# Side-chain requirements of a nanobody against a bacterial Y-family DNA polymerase

The starting design was a 115-residue nanobody modelled against a bacterial DNA polymerase Y family protein, where it lay across a largely helical surface rich in arginine and tryptophan.

Target sequence: MPARRILCLWFPRLGAERLLRMQRGLAVGPLATLTDRGNMQVLDALSAEASRAGLRAGQPLADARAMCPDLVVRPASPVAEAAFLTWLRRWAGKFSPWVGEEPPDALVLDITGCVHLFGGETALAAQASKSSCGHALKQG

Starting nanobody: EVQLVESGGGLVQAGESLRLSCAASGSISDIDIMGWYRQPPGKQREGVAAINTIDETHYAESVKGRFAISKANAKNTVYLQMNSLRPEDTAVYYCKVEDLLREYWGQGTQVTVSS

Modelled complex:
Amino acid sequence: MPARRILCLWFPRLGAERLLRMQRGLAVGPLATLTDRGNMQVLDALSAEASRAGLRAGQPLADARAMCPDLVVRPASPVAEAAFLTWLRRWAGKFSPWVGEEPPDALVLDITGCVHLFGGETALAAQASKSSCGHALKQG
Amino acid sequence: EVQLVESGGGLVQAGESLRLSCAASGSISDIDIMGWYRQPPGKQREGVAAINTIDETHYAESVKGRFAISKANAKNTVYLQMNSLRPEDTAVYYCKVEDLLREYWGQGTQVTVSS
């Protein structure tokens, strides 16, 4: 039996990246989504620029604005984010017929025997990693 | 490979309206964002409006309330309704569609708004 080959695609910025893709060509600074934790709003997903400014997920909005006054904020939308993850799953189907969602922000692909599609697992991982919002993680 | 054909540009007076259309054909099943960009004379191309597969929209601040992006469900066509046009809206308007890895651009259509 050939060894099972599992590729995990993790999208740590999924909630921010789906919004940034709608805003390409505009002068948009650091962006984060917001969610509630009890009585306060906290950051949920962060753009790469927001992370570089030192912001972190779970941080209270008030603290984030003090650190980064030009932060753009939008409400998190679990429904829209799930729809985007489902779209990413369909996109990933070009790499493997066996793609599962790992909500809220990951896909798992069984790529056993799928190397012919892109010249090998290395080429497949490189194709997936060209995504502006994705990280390829192998799990053997 | 995606092909885009824009139409609907022209010369209009300030305060008038235009509707731009962009028809997409080819390998379009992976397209998740459609949008409009414009390049004013002597300036860099800038984003105008975008729409995704769940009909969320985004607009440049300068066009909010005047422009509306929409799409036709069965025709793979995105529209830009431009109302209350101003001379500063004069530009070549470009349709763009994208999937995760690639973006595709139309040829551009000229919109000229005279005062």
């Amino acid at each position: 039996m050939p060894a099972r080959r599992i590729l995990c695609l993790w999208f740590p910025r999924l909630g921010a990246e789906r919004l940034l893709r709608m805003q390409r060509g505009l002068a948009v600074g650091p962006l984060a989504t917001l969610t509630d934790r009890g009585n306060m709003q906290v950051l949920d997903a962060l753009s790469a620029e927001a992370s570089r400014a030192g912001l972190r997920a779970g941080q209270p909005l008030a603290d984030a604005r003090a650190m980064c006054p030009d932060l753009v904020v939008r409400p998190a939308s679990p429904v829209a984010e799930a729809a985007f993850l489902t779209w990413l799953r369909r996109w990933a189907g070009k790499f493997s017929p066996w793609v599962g969602e790992e909500p809220p922000d990951a896909l798992v692909l069984d790529i056993t025997g799928c190397v012919h599609l892109f010249g090998g697992e290395t080429a497949l991982a490189a194709q997936a990693s060209k995504s502006s919002c994705g990280h390829a993680l192998k799990q053997g | 490979e995606v092909q885009l054909v824009e139409s609907g540009g022209g010369l209009v007076q300030a305060g008038e309206s235009l509707r731009l259309s962009c028809a997409a054909s080819g390998s379009i099943s992976d397209i998740d964002i459609m949008g409009w960009y414009r390049q004013p004379p002597g300036k860099q191309r800038e984003g105008v409006a975008a729409i995704n597969t769940i009909d969320e929209t985004h607009y440049a601040e300068s066009v909010k309330g005047r422009f509306a992006i929409s799409k036709a469900n069965a025709k793979n066509t995105v529209y830009l309704q431009m109302n209350s046009l101003r001379p500063e809206d004069t530009a070549v308007y470009y349709c763009k569609v994208e999937d995760l890895l690639r973006e595709y651009w139309g040829q551009g259509t000229q919109v000229t708004v005279s005062s």

All structures and effects on binding were computed predictions, not measurements. Residues were numbered sequentially along each chain, not by an antibody scheme.

The binder's Asp30, Asp32 and Glu56 formed salt bridges with target Lys94, Arg21 and Arg18, respectively, and its Glu98 paired with Arg21 and Arg24. Binder Ala50, Asn52 and His58 of CDR2 gathered around target Met22, while Leu100 and Leu101 of CDR3 covered the target's Trp87 and Trp91 patch. Framework Tyr37 and Gly47 hydrogen-bonded to the backbone of a target loop at Arg24 and Gly25. Each mutant was built on, and compared with, the best design so far, termed the baseline.

## His58 to Glu and Leu100 to Pro

Versus the starting design, the His58 to Glu, Leu100 to Pro mutant was predicted to be the stronger binder. Glu58 stayed against target Met22 and Gln23, gave up Leu26, and added a hydrogen bond to Gln23 and a salt bridge with Arg74. Pro100 retained target Trp87 and Trp91 but not Leu88 or Ser131, and binder Asp30 lost its salt bridge. The new polar contacts or a stiffer CDR3 may have helped. Both mutations entered the baseline.

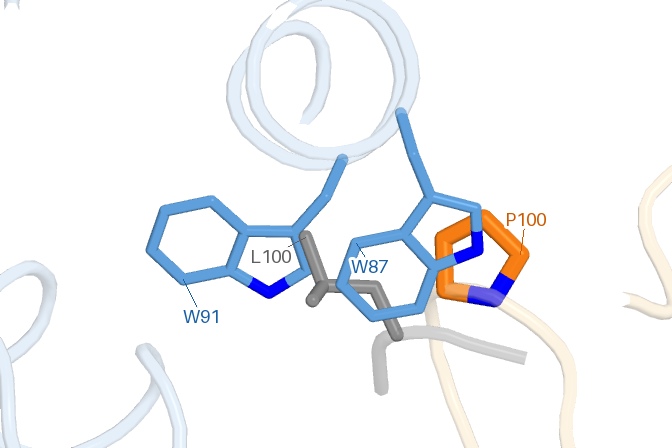
Leu100 to Pro, with the old binder laid onto the new pose, showing the old side chain in gray, the new in orange, and target Trp87 and Trp91 in blue. Throughout, dashed lines are the polar contacts of just the one model drawn; the text goes by what most predictions agree on, which may be fewer bonds.

## Glu56 to Asp and Leu101 to Val

With Glu56 to Asp and Leu101 to Val, predicted affinity decreased sharply. Asp56 preserved the contacts with target Arg18 and Met22, but Val101 no longer reached target Trp91, and binder Tyr37 lost its hydrogen bond to the target loop. Both mutations shortened a side chain without changing its character, suggesting that reach mattered at one or both sites.

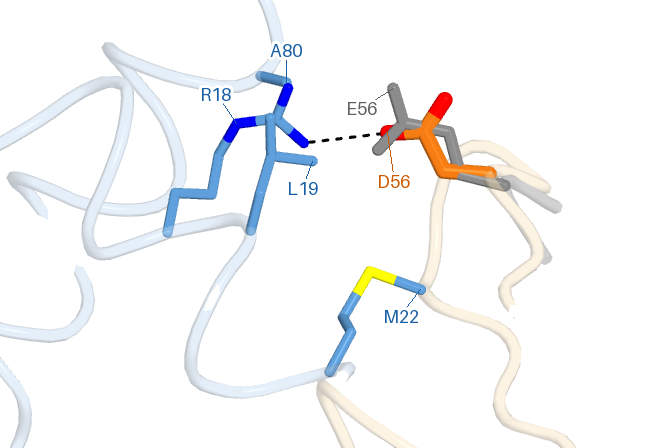
Glu56 to Asp beside target Arg18, Leu19, Met22 and Ala80.

## Asn52 to Asp and Pro100 to Leu

The computed outcome of Asn52 to Asp with Pro100 to Leu was a large loss of binding. Asp52 still touched target Met22, and the restored leucine met both target tryptophans, although binder Glu56 left Met22. These modest changes explained little; placing a charge against methionine may have carried a desolvation cost.

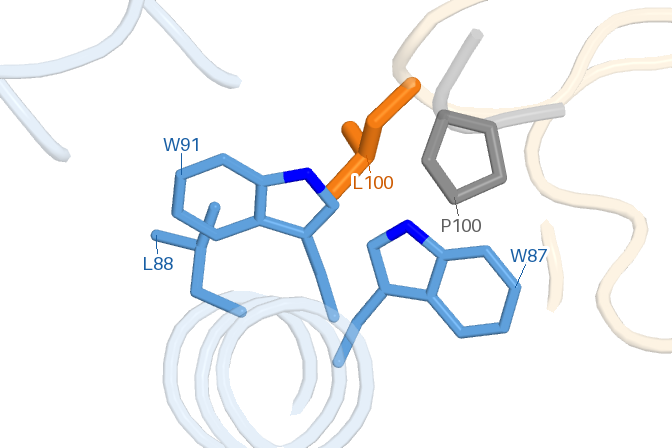
Pro100 to Leu near target Trp87, Leu88 and Trp91, with the old binder laid onto the new pose.

## Ile33 to Asp and Thr57 to Met

For Ile33 to Asp with Thr57 to Met, the predicted change in binding was a steep decrease. Asp33 gained a salt bridge with target Arg21 but surrendered isoleucine's packing against Met22, while binder Glu58 lost its pairing with target Arg74. Position 57 only grazed Met22 before and after. An added charge pair may have been a poor substitute for nonpolar contact.

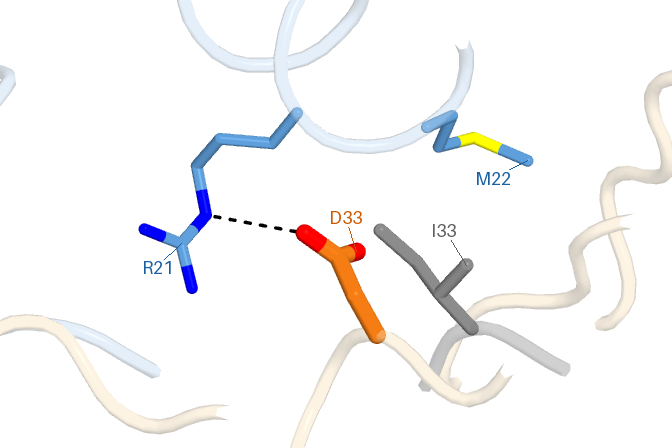
Ile33 to Asp beside target Arg21 and Met22.

## Ile51 to Trp and Glu56 to Ile

The Ile51 to Trp, Glu56 to Ile mutant was expected to bind far less strongly. It could not be placed reliably on the target, leaving its contacts unknown. Isoleucine could not reproduce Glu56's salt bridge with target Arg18, and tryptophan may have crowded CDR2 at a position that had scarcely met the target.

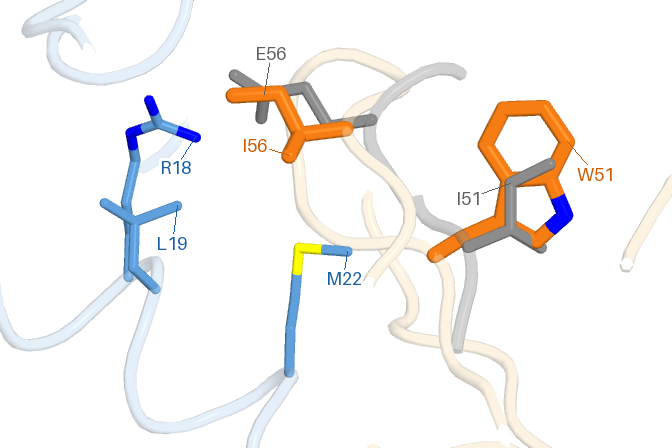
Glu56 to Ile and Ile51 to Trp, laid onto the baseline pose, near target Arg18, Leu19 and Met22.

## Asp32 to Phe and Glu98 to Gln

After Asp32 to Phe and Glu98 to Gln, modelled affinity worsened greatly. Phe32 lay against target Phe84 and Trp87, but both mutated positions lost their salt bridges with target Arg21, and position 98 also lost Arg24. Neither the aromatic packing nor a new pairing of binder Glu103 with Arg24 appeared to compensate.

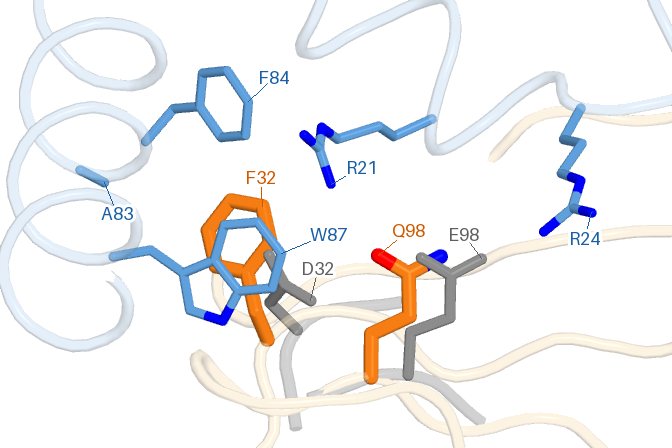
Asp32 to Phe and Glu98 to Gln among target Arg21, Arg24, Phe84 and Trp87.

## Asp32 to Pro and Pro100 to Leu

Against the baseline, the Asp32 to Pro, Pro100 to Leu mutant was predicted to be much the weaker binder. Pro32 kept target Trp87 but lost the Arg21 salt bridge, while Leu100 spread beyond the tryptophans to target Leu88, Ser131 and Ser132. Broader contact was not enough, perhaps because moving proline between the loops altered their preferred shapes.

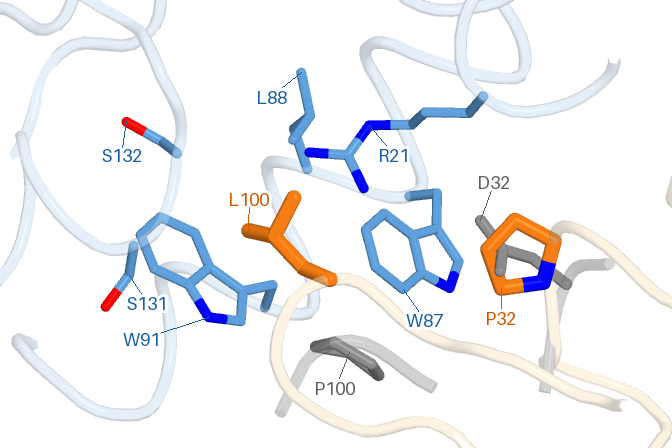
Pro100 to Leu and Asp32 to Pro near target Arg21, Trp87, Leu88 and Trp91, with the old binder laid onto the new pose.

## Glu56 to Met and Asp99 to Ile

With Glu56 to Met and Asp99 to Ile, predicted affinity fell substantially. No dependable binding arrangement emerged. Asp99 had only brushed target Trp87, whereas Glu56 had paired with target Arg18, making the latter charge the more obvious loss, although an effect on CDR3 remained possible.

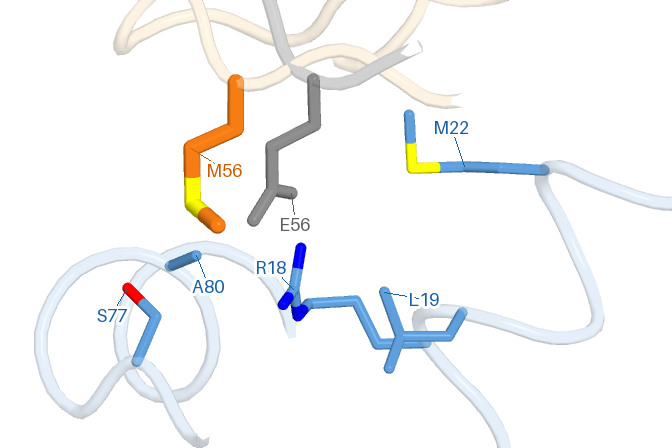
Glu56 to Met near target Arg18, Leu19 and Met22.

## Asp32 to Ser and Asp99 to Trp

Asp32 to Ser with Asp99 to Trp produced a predicted loss of binding. Ser32 relinquished target Arg21 and Trp87 and found no lasting partner. Trp99, like the aspartate before it, merely skimmed Trp87, so its large ring apparently offered little in return.

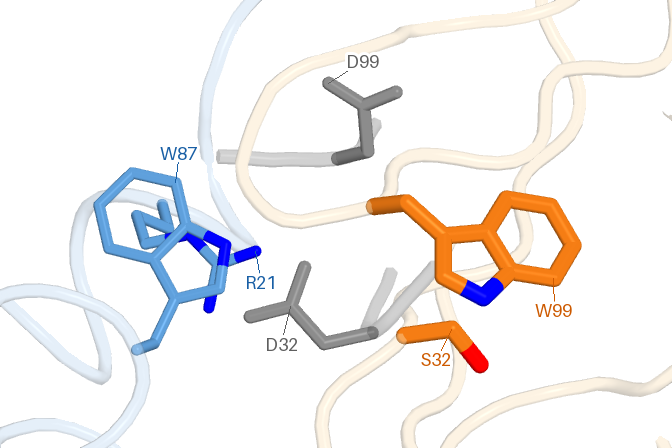
Asp32 to Ser and Asp99 to Trp beside target Arg21 and Trp87.

## Ala50 to Asp and Asn52 to Arg

For Ala50 to Asp with Asn52 to Arg, the computed change in binding was a large decrease. Both positions remained against target Met22. Arg52 hydrogen-bonded to the backbone of target Arg18 but brought positive charge near Arg18 and Arg21, and binder Asp32 lost its salt bridge. Repulsion and the crowding of charges around methionine were both plausible costs.

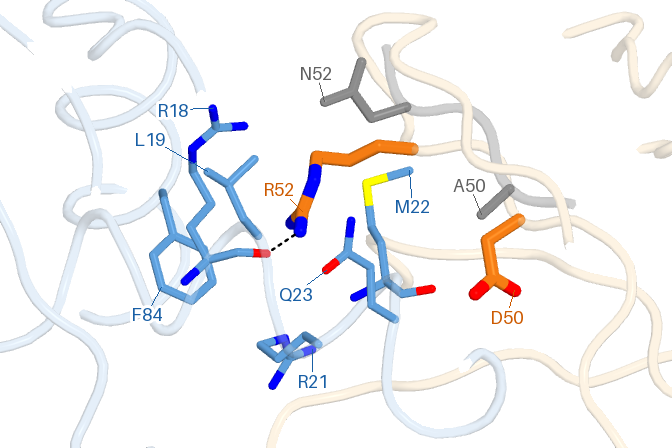
Asn52 to Arg and Ala50 to Asp among target Arg18, Arg21 and Met22.

## Ser29 to Asp and Asn52 to Gln

The Ser29 to Asp, Asn52 to Gln mutant was predicted to bind much less strongly. Position 29, previously without a stable partner, gained a backbone hydrogen bond with target Arg90, and Gln52 stayed on target Met22. The contacts did not explain the decline.

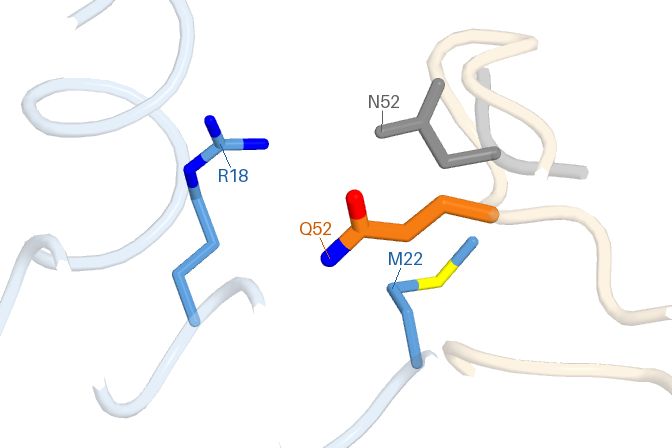
Asn52 to Gln beside target Arg18 and Met22.

## Asp32 to Glu and Asn52 to Val

Following Asp32 to Glu and Asn52 to Val, modelled affinity worsened markedly. The mutant's placement was too uncertain to assign contacts. Glutamate conserved the charge that had paired with target Arg21, so its extra length, or branched valine replacing the amide beside target Met22, may have disturbed the fit.

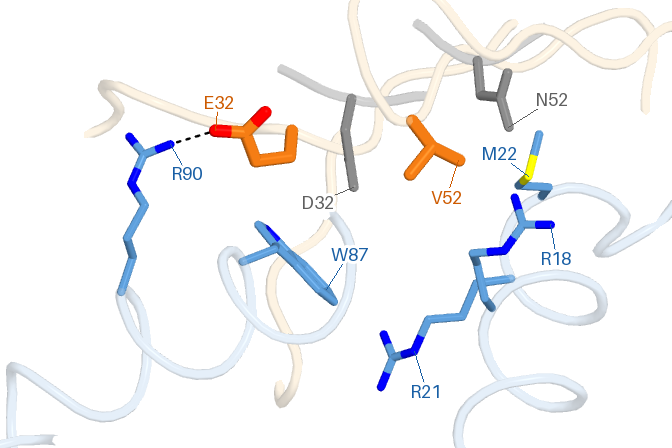
Asn52 to Val and Asp32 to Glu near target Arg18, Arg21, Met22 and Trp87.

## Glu98 to Leu and Pro100 to Phe

Relative to the baseline, the Glu98 to Leu, Pro100 to Phe mutant was predicted to be the weaker binder. Leu98 forfeited the salt bridges with target Arg21 and Arg24. Phe100 kept both target tryptophans, added Arg90 and made a backbone hydrogen bond to Arg21, which may have partly offset the missing charge.

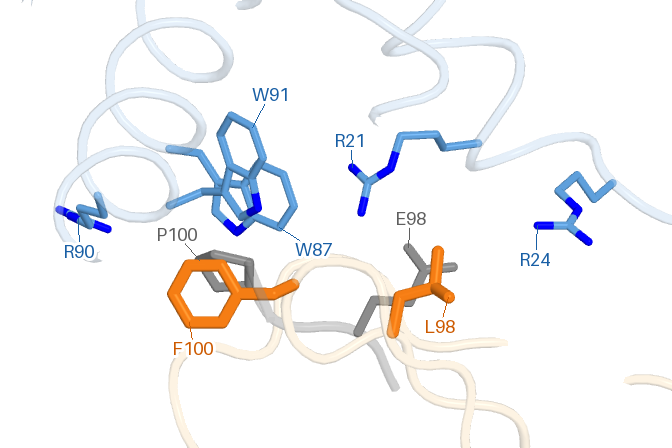
Pro100 to Phe and Glu98 to Leu among target Arg21, Arg24, Trp87, Arg90 and Trp91.

## Asn52 to Leu and Pro100 to Ile

With Asn52 to Leu and Pro100 to Ile, computed affinity dropped steeply. No trustworthy pose was obtained. Nonpolar side chains might have seemed suited to target Met22, Trp87 and Trp91, but asparagine's polarity or proline's backbone constraint may have mattered more.

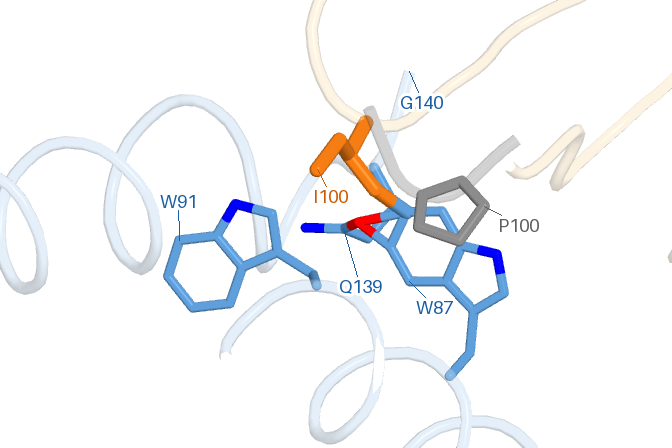
Pro100 to Ile near target Trp87 and Trp91.

## Asn52 to Tyr and Leu101 to Gln

The predicted outcome of Asn52 to Tyr with Leu101 to Gln was a severe loss of binding. The geometry of the complex remained unresolved. Tyrosine may have been too bulky beside target Met22, while glutamine put a polar amide where leucine had rested on target Trp91.

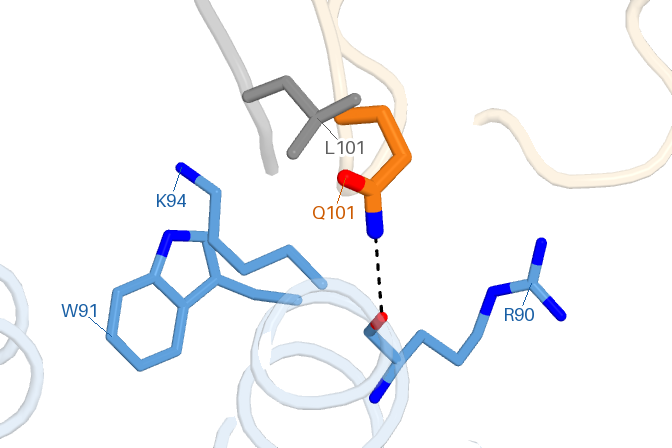
Leu101 to Gln near target Arg90, Trp91 and Lys94.

## Glu56 to Asp and Glu98 to Arg

For Glu56 to Asp with Glu98 to Arg, the modelled change in binding was a pronounced decrease. The mutant had no convincing placement. Reversing the charge that faced target Arg21 and Arg24 probably introduced repulsion, though shortening the partner of target Arg18 could also have contributed.

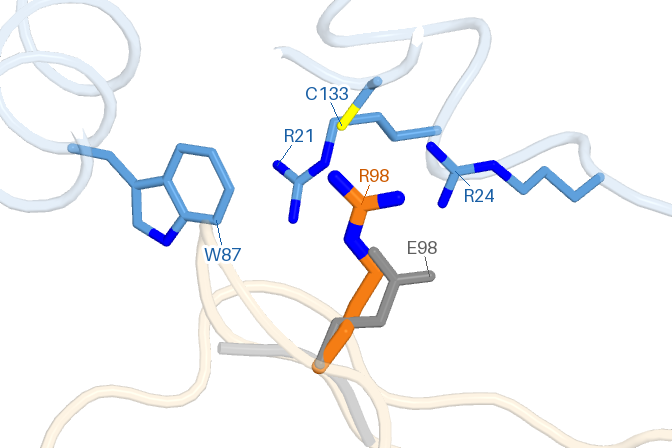
Glu98 to Arg, laid onto the baseline pose, near target Arg21, Arg24 and Trp87.

## Asp32 to Gly and Ile33 to Val

The Asp32 to Gly, Ile33 to Val mutant was predicted to bind more strongly than the baseline, which still carried only the mutations at positions 58 and 100. Gly32 lost the salt bridge with target Arg21 and most contact with Trp87, while Val33 retained Arg21 and Met22. Binder Asp30, Ile54 and Glu98 gained packing against target Arg90, Ala80 and Arg21, respectively, and binder Lys64 no longer lay near the like-charged target Arg74. Against this, binder Glu56 left Met22 and Glu58 lost its hydrogen bond to target Gln23. A smaller, more flexible CDR1 may have let the interface resettle. Both mutations were kept.

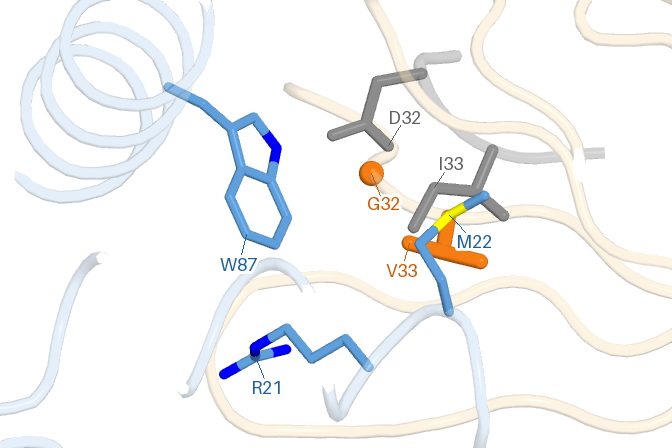
Ile33 to Val and Asp32 to Gly beside target Arg21, Met22 and Trp87.

## The resulting design and the target's preferences

The best design combined Asp32 to Gly, Ile33 to Val, His58 to Glu and Leu100 to Pro. Its predicted binding was far better than that of the starting design, with moderate confidence in the modelled interface.

Final nanobody: EVQLVESGGGLVQAGESLRLSCAASGSISDIGVMGWYRQPPGKQREGVAAINTIDETEYAESVKGRFAISKANAKNTVYLQMNSLRPEDTAVYYCKVEDPLREYWGQGTQVTVSS

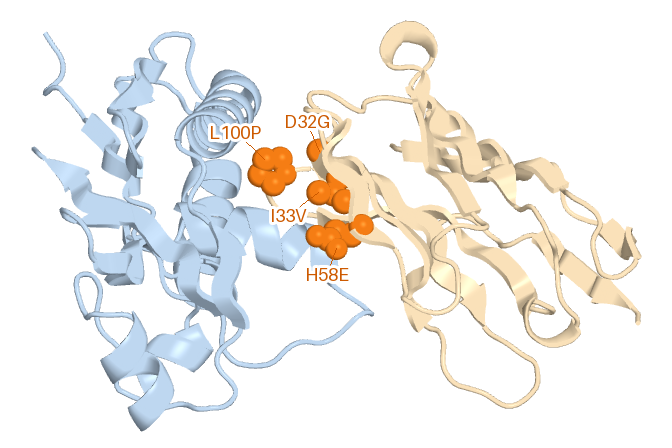
The final complex, with the target in pale blue, the binder in pale orange and side chains differing from the start as orange spheres.

Because mutations came in pairs, individual preferences remained inferences. The predictions favored glutamate at binder positions 56 and 98, which in the final design paired with target Arg18 and Arg21. Around target Met22 they favored compact, uncharged binder residues, namely Val33, Ala50 and Asn52, accompanied by Glu58, which no longer held its earlier polar contacts. Every mutant that replaced Asn52 or Glu56 fared far worse.

On the aromatic patch, the predictions favored nonpolar residues, with binder Pro100 against target Trp87, Leu88 and Trp91, and binder Leu101 reaching target Trp91, Ala123, Leu124 and Gln127. Framework Tyr37 and Gly47 continued to hold the target loop. Binder position 32 did not require a salt bridge, although glycine, alongside Val33, was its only replacement in an improved mutant.

The predictions disfavored removing the charge at binder positions 56 or 98, adding positive charge near the target's arginines, putting charge at positions 33, 50 or 52, and making Leu101 shorter or polar. Extra bulk or additional contacts did not in themselves improve predicted binding.